Engineer: The target is the terminase small subunit from Brevibacterium.

Target sequence: MAEGQRIREYVERFAPSRAAAIQNPTEHYSAMFAELVSRRSQVIADLEPEGVQPSAEERANPLLLIGKSRANRRQAEEIAWQEVVLDRYPPEVDESGSPLDD

Starting minibinder: MRRSERNRRRREILLSFEPTLEELVKGTDDPEAREYFKIFELMVEDMKEDGTISESIFKLGVSIFEKIKKLAAQ

Modelled complex:
Amino acid sequence: MAEGQRIREYVERFAPSRAAAIQNPTEHYSAMFAELVSRRSQVIADLEPEGVQPSAEERANPLLLIGKSRANRRQAEEIAWQEVVLDRYPPEVDESGSPLDD
Amino acid sequence: MRRSERNRRRREILLSFEPTLEELVKGTDDPEAREYFKIFELMVEDMKEDGTISESIFKLGVSIFEKIKKLAAQ
């Protein structure tokens, strides 16, 4: 899948007036993808600061560390998507394509 | 060191352990070593899907490597 294709699909479907105004869509969505990757990485770094030692429970049960790592990455993806995509391109339409009243 | 370079090096180091760990586990009949290797395989799965790896996961991977070597030497 091309970089930024998921972003492009969202914006074209849910913010079509904004999508139509984009002059260089491939370049634009590729740049948004780079922003998404960068923001996700920043959020992960904030959630997982260096130098933090595992708890005694985590040392005794390594699956807790894996679970926490997976949960942090899901949260970072959600935060980055909200900030880079949804906040910038709020939906103009609902799932059926009907205009939202705002 | 840049965060992206640190993540790349950590991933490279942990992935480099996998062939050695496979050989050690195959060479021992220790169920504890097999259980630690299963945990290591979960980390490999995550590294294939994600370009970042935390310090705590990296240290866990090194700890598993050392533990399996010790179990295989018994």

Analyst: Every structure and binding outcome here is computed, not measured.

Engineer: True or false: p.Glu55Asn in the binder would favor binding over the starting design.

Analyst: False; it is predicted to disfavor binding. Glu55, in binder helix 3, lies against the like-charged target Glu50 but also hydrogen-bonds to the backbone of target Gly51. Asn55 only grazes Glu50, and losing hold of this target loop probably outweighs any relief from repulsion. The starting design remains the incumbent.

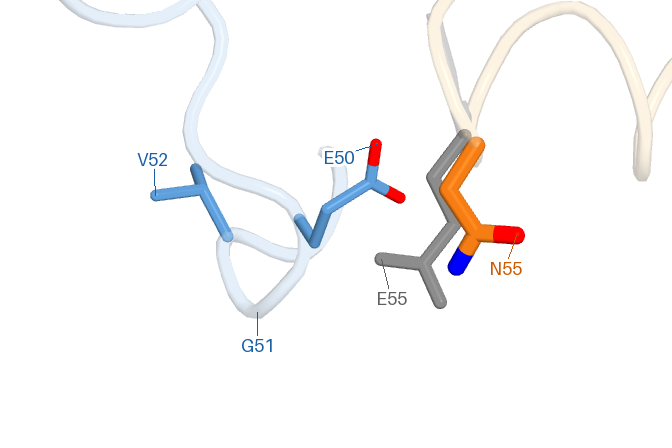
Binder p.Glu55Asn, with the old side chain gray, the new one orange, and target Glu50, Gly51 and Val52 blue. Here and below, any dashes link polar atoms that lie close in one sampled model; the description keeps to bonds found in a majority of the models.

Engineer: What is the expected outcome of p.Leu42Met?

Analyst: Likely comparable to the incumbent, so it is not kept. This helix 2 side chain shifts from target Ile66 to Leu63, apparently trading one hydrophobic contact for another of similar worth.

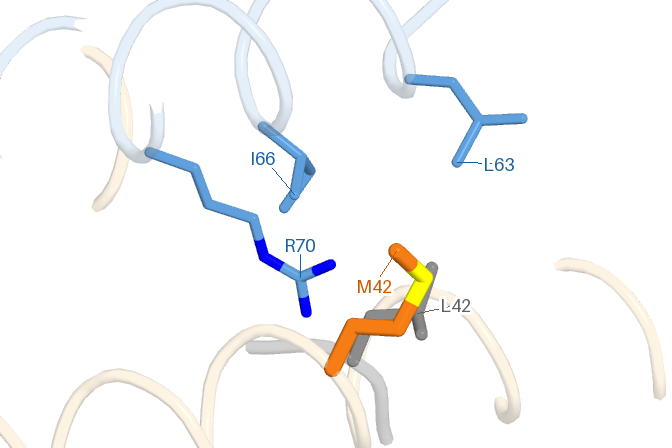
Binder p.Leu42Met beside target Leu63, Ile66 and Arg70.

Engineer: Is binding preserved, improved or reduced following p.Lys70Ser?

Analyst: Preserved, by prediction. Neither side chain at this helix 3 position makes lasting contact with the target, and the incumbent stays.

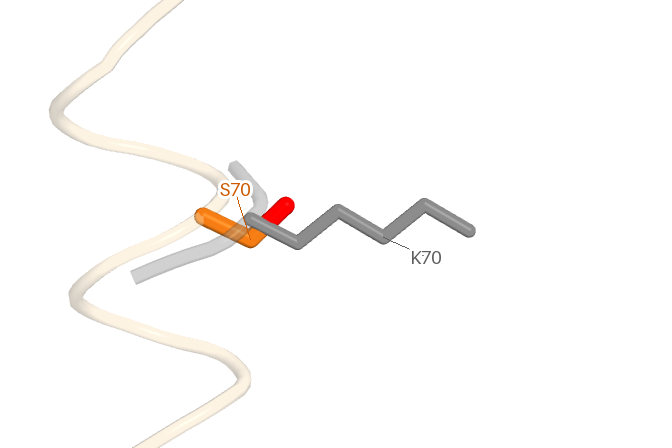
Binder p.Lys70Ser, with no target residue near enough to draw.

Engineer: Is p.Thr52Ile an upgrade?

Analyst: Yes, a predicted upgrade, and it becomes the incumbent. Thr52, in the binder loop between helices 2 and 3, hydrogen-bonds to target Arg73. Ile52 bonds to that arginine through its backbone and also nestles against target Ser41 and Ile44. The larger nonpolar side chain probably helps by covering this face of the target helix. Nearby, binder Ser54 gains a hydrogen bond to target Glu48.

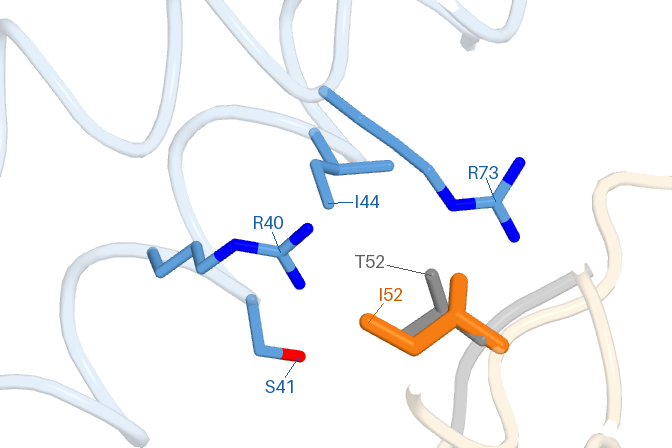
Binder p.Thr52Ile among target Arg40, Ser41, Ile44 and Arg73.

Engineer: Is the p.Glu55Arg mutant a stronger or weaker binder than the incumbent?

Analyst: Weaker, as modelled, so it is dropped. A positive charge near target Glu50 sounds attractive, but binder Arg55 hardly meets it and forms no salt bridge. The hydrogen bond to target Gly51 disappears, as does the one from binder Ser54 to target Glu48. Opposite charge seems little use without a close fit.

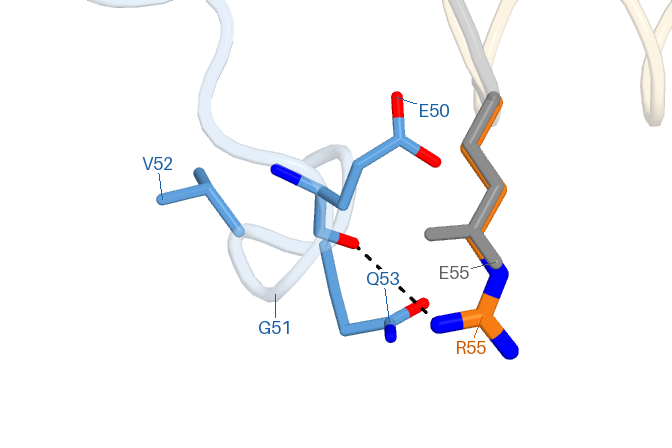
Binder p.Glu55Arg beside target Glu50, Gly51, Val52 and Gln53.

Engineer: True or false: p.Ile52Thr + p.Ser54Asp would favor binding.

Analyst: False; the prediction is far worse, and the incumbent stands. The mutant cannot be placed reliably on the target, so its contacts are unknown. It removes the isoleucine that covers target Ser41 and Ile44 and puts an acid where binder Ser54 meets target Glu48. Lost packing and repulsion could both contribute.

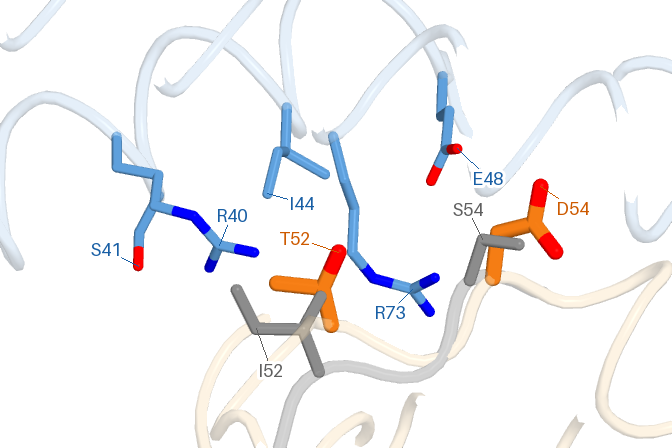
Binder p.Ile52Thr + p.Ser54Asp with target Ser41, Ile44, Glu48 and Arg73.

Engineer: Give me the expected outcome of p.Asp46Gln + p.Asp50Trp.

Analyst: Likely comparable, and neither is kept. In binder helix 2, Asp46 forms a salt bridge with target Arg70, and Asp50 with target Arg40 and Arg73. Those bridges go, but Gln46 still rests on Arg70, and Trp50 lies across target Ser69, Arg70 and Arg73. Aromatic rings pack well against arginines, which may offset the lost charge pairing.

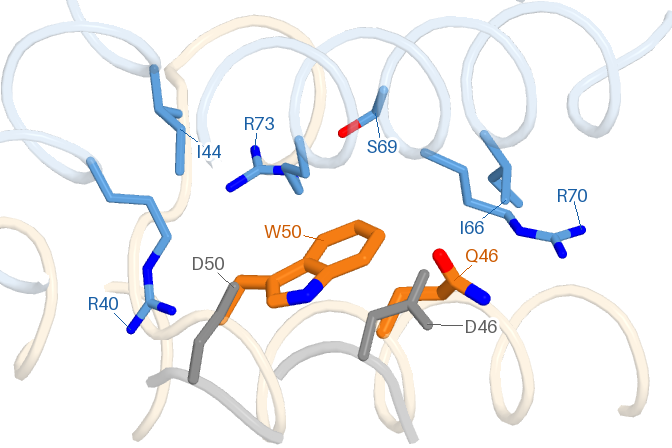
Binder p.Asp46Gln + p.Asp50Trp facing target Arg40, Ser69, Arg70 and Arg73.

Engineer: Does p.Glu55Tyr preserve, improve or reduce binding?

Analyst: It improves predicted binding and joins Ile52 in the incumbent. Binder Tyr55 gives up glutamate's hydrogen bond to target Gly51, but lies along the target loop from Glu50 to Gln53 and hydrogen-bonds to Gln53. A broad, uncharged ring with a polar tip probably suits this surface, covering it without repelling Glu50. Binder Tyr36 and Lys59 also gain contact with target Pro62 and Pro54, respectively.

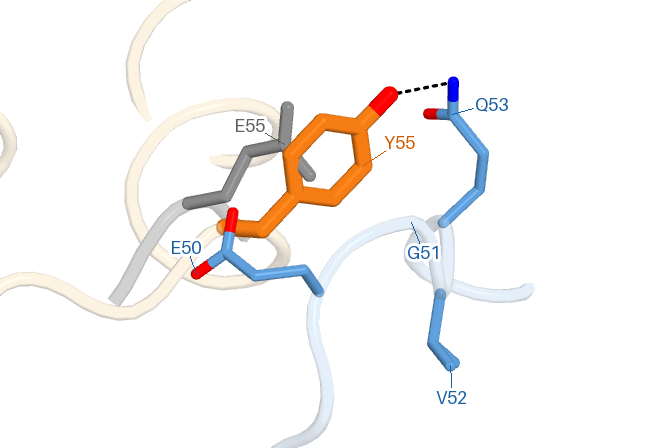
Binder p.Glu55Tyr alongside target Glu50, Gly51, Val52 and Gln53.

Engineer: Is p.Leu24Ala an upgrade?

Analyst: No, more of a predicted sidegrade, so the incumbent is unchanged. Neither leucine nor alanine at this helix 1 position steadily engages the target.

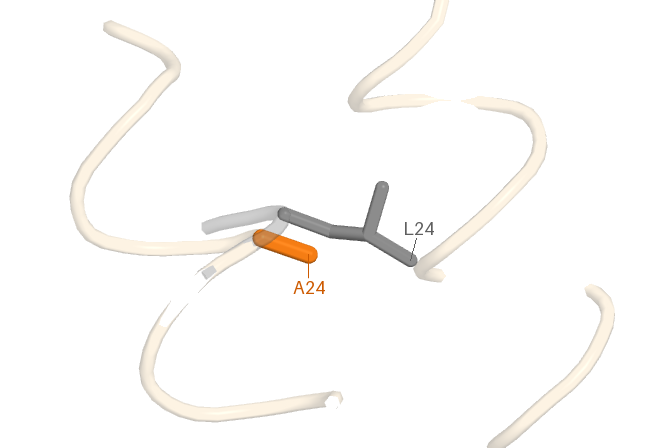
Binder p.Leu24Ala, with no target residue within drawing range.

Engineer: Is the p.Thr28Ser + p.Leu42Met mutant stronger or weaker?

Analyst: Neither; it is computed to be about on par and is not adopted. Binder loop position 28 has no persistent target contact either way. Binder Leu42 only skims target Leu63 and Arg70, and Met42 settles against Leu63 without evident benefit.

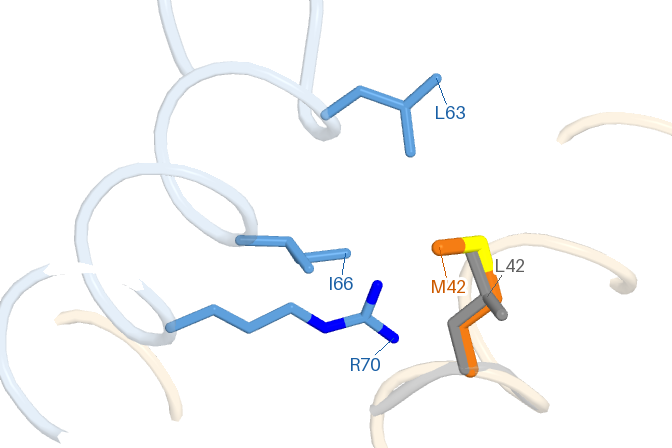
Binder p.Leu42Met near target Leu63, Ile66 and Arg70.

Engineer: True or false: p.Pro31Lys would favor binding.

Analyst: False; predicted binding is essentially unaffected, and Pro31 stays. Neither residue at this helix 2 position holds a target contact. Binder Ile39 slips off target Leu63 at no apparent cost.

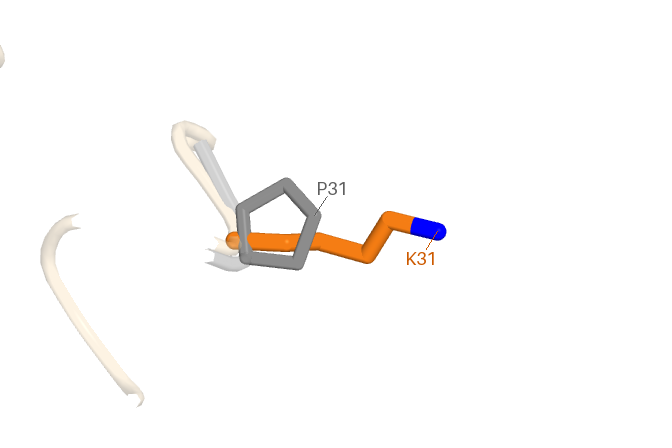
Binder p.Pro31Lys, with no target residue close enough to show.

Engineer: What should I expect from p.Asp46Gln + p.Leu60Ile?

Analyst: Binding is expected to be impaired, so both are dropped. Binder Gln46 exchanges the salt bridge with target Arg70 for a hydrogen bond to target Ser69 and contact with Arg73. In binder helix 3, Ile60 keeps leucine's target partners, Pro62 and Leu65, and adds Pro54 and Arg59, while binder Tyr36 leaves Pro62. Touching more residues need not mean a better fit, though neither mutation can be blamed alone.

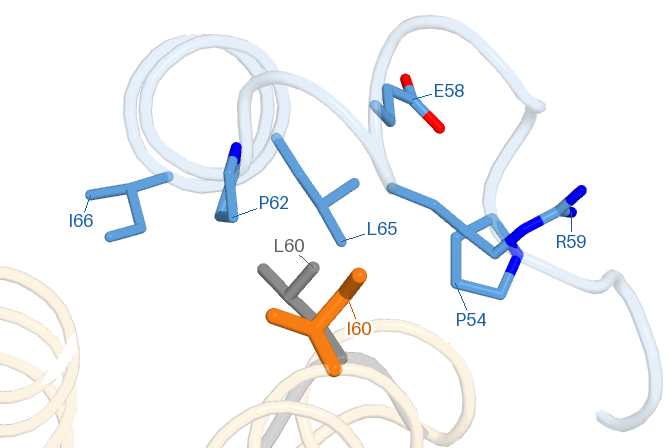
Binder p.Leu60Ile among target Pro54, Arg59, Pro62 and Leu65.

Engineer: Is binding preserved, improved or reduced after p.Arg6Asn + p.Leu60Val?

Analyst: Reduced, by prediction, and the incumbent holds. In binder helix 1, Asn6 loses arginine's contact with target Glu50. Binder Val60 retains target Pro62 and Leu65 and adds Pro54, but binder Tyr36 again leaves Pro62, and binder Ser54 loses its hydrogen bond to target Glu48. Either mutation could be responsible.

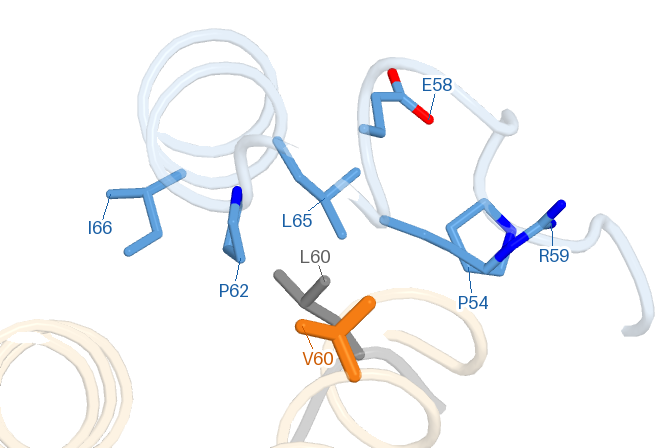
Binder p.Leu60Val near target Pro54, Pro62 and Leu65.

Engineer: Is p.Leu42Met alone an upgrade on this incumbent?

Analyst: No, a modelled sidegrade, and it is left out. Methionine again turns a glancing contact with target Leu63 into a fuller one, which seems to matter little.

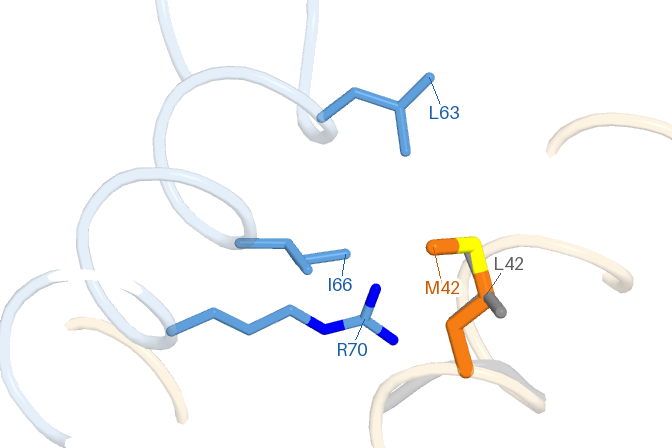
Binder p.Leu42Met with target Leu63, Ile66 and Arg70.

Engineer: Is the p.Ile52Ala mutant stronger or weaker?

Analyst: Much weaker, as predicted, so Ile52 stays. Alanine no longer reaches target Ser41 or Ile44, and the backbone hydrogen bond to target Arg73 fades to a marginal contact. Binder Arg6, Tyr36 and Ile39 lose contacts too. This single mutation suggests that nonpolar bulk here anchors the binder loop and helps seat the wider interface.

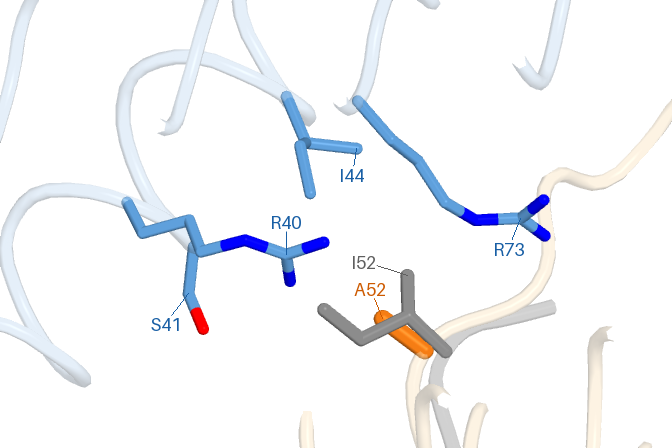
Binder p.Ile52Ala among target Arg40, Ser41, Ile44 and Arg73.

Engineer: True or false: p.Ile39Val + p.Leu60Ala would favor binding.

Analyst: False; it is computed to disfavor binding heavily and is discarded. In binder helix 2, Val39 keeps isoleucine's contacts with target Pro62 and Leu63. Binder Ala60, however, loses Pro62 and only brushes target Leu65. Lost hydrophobic packing at position 60 is a plausible cause, but the pair does not isolate it.

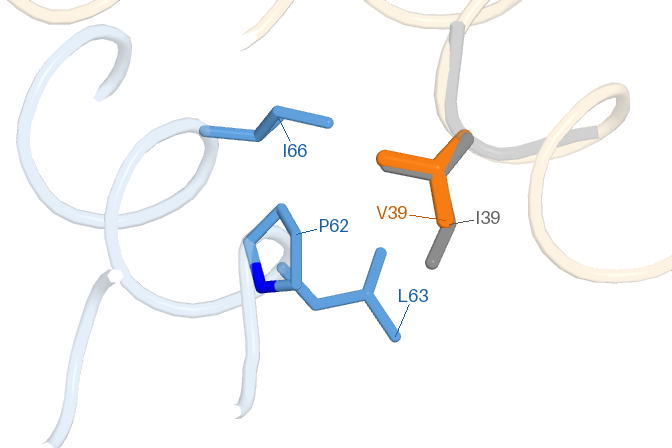
Binder p.Ile39Val facing target Pro62, Leu63 and Ile66.

Engineer: What is the expected outcome of p.Tyr36Gln + p.Ser54Tyr?

Analyst: Severely impaired in the prediction, so neither is kept. No dependable bound arrangement emerges, leaving no new contacts to interpret. Binder helix 2 loses the ring that rests on target Pro62, and tyrosine may be too bulky where binder Ser54 bonds to target Glu48. Both explanations are conjecture.

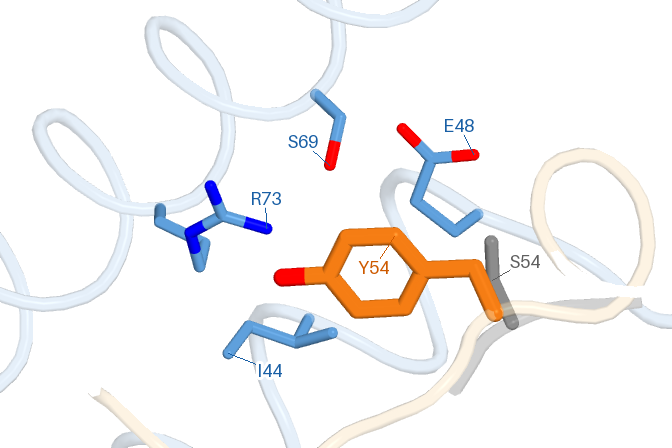
Binder p.Ser54Tyr with target Ile44, Glu48, Ser69 and Arg73.

Engineer: Does p.Leu24Ala + p.Ile53Val preserve, improve or reduce binding?

Analyst: It improves modelled binding, and both enter the incumbent. Neither binder position 24 nor loop position 53 has a stable target contact before or after, although binder Glu45 regains a salt bridge with target Arg70. Since p.Leu24Ala alone is neutral, Val53 is implicated, by itself or together with Ala24. Direct contacts do not explain why.

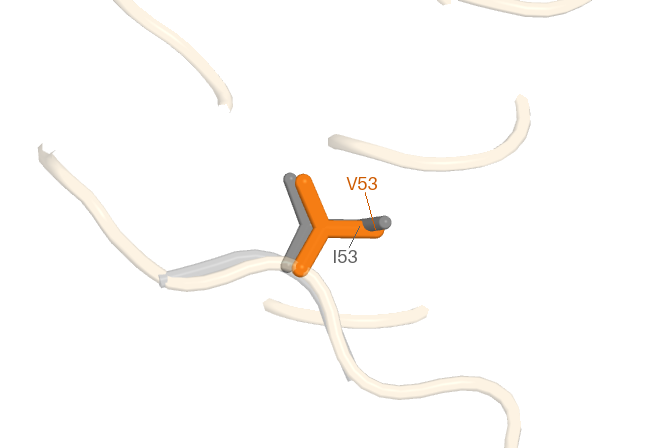
Binder p.Ile53Val, with no target residue near enough to appear.

Engineer: Is the p.Tyr55Ile mutant stronger or weaker?

Analyst: Far weaker, by prediction, so Tyr55 stays. Isoleucine still touches target Glu50 but loses Gly51, Val52 and the hydrogen bond to Gln53. Binder Lys59 moves from target Pro54 to bond with Gln53, without rescuing the mutant. Hydrophobicity alone seems no substitute for tyrosine's reach, flat ring and hydroxyl.

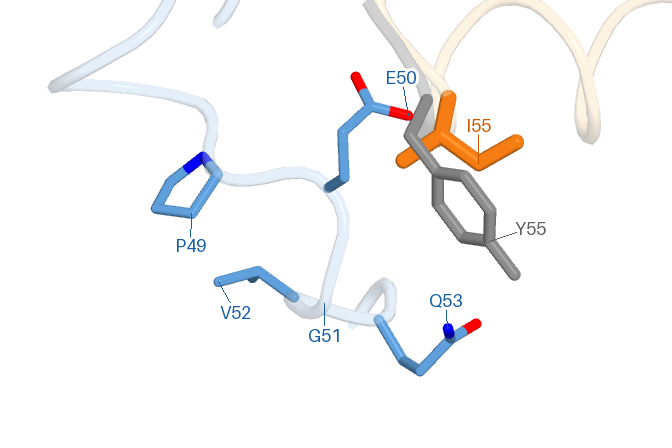
Binder p.Tyr55Ile beside target Glu50, Gly51, Val52 and Gln53.

Engineer: Which design is best overall?

Analyst: The one carrying p.Leu24Ala + p.Thr52Ile + p.Ile53Val + p.Glu55Tyr. It is predicted to bind far better than the start, with a confidently modelled interface.

Final sequence: MRRSERNRRRREILLSFEPTLEEAVKGTDDPEAREYFKIFELMVEDMKEDGIVSYSIFKLGVSIFEKIKKLAAQ

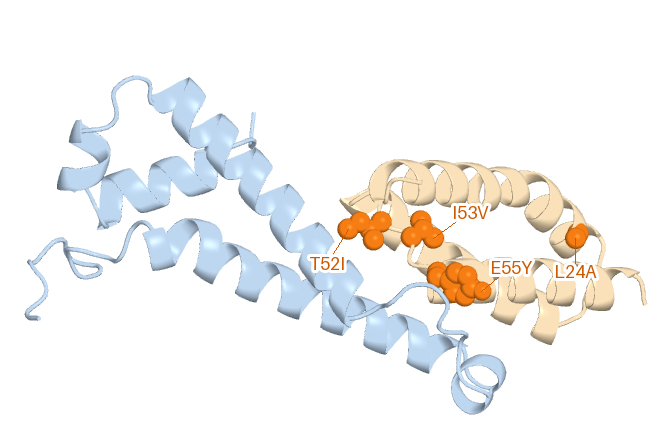
The whole final complex, with the target pale blue, the binder pale orange, and side chains that differ from the start as orange spheres.

Engineer: What does this target want from a binder?

Analyst: The predictions most clearly favor a bulky nonpolar residue such as isoleucine at binder position 52, against target Ser41 and Ile44, and tyrosine at 55, along the target loop from Glu50 to Gln53. Between them, they favor Val53, seen only alongside Ala24, and probably a small hydrogen-bonding residue at 54, facing target Glu48.

The target's hydrophobic patch of Pro62, Leu63, Leu65 and Ile66 is covered by binder Tyr36, Ile39, Met43, Ile57, Leu60 and Ile64. Leucine looks preferable at 60, though that evidence comes only from double mutants. Binder Glu45, Asp46 and Asp50 pair with the target's cluster of Arg40, Arg70 and Arg73, although Gln46 with Trp50 does about as well. Binder Arg6 and Arg10 pair with target Glu50.

The predictions argue against alanine or threonine at binder position 52, against asparagine, arginine or isoleucine at 55, and, less certainly, against shrinking 60 or putting an acid or a large ring at 54. They show no gain from methionine at 42 or from the mutations at 28, 31 and 70.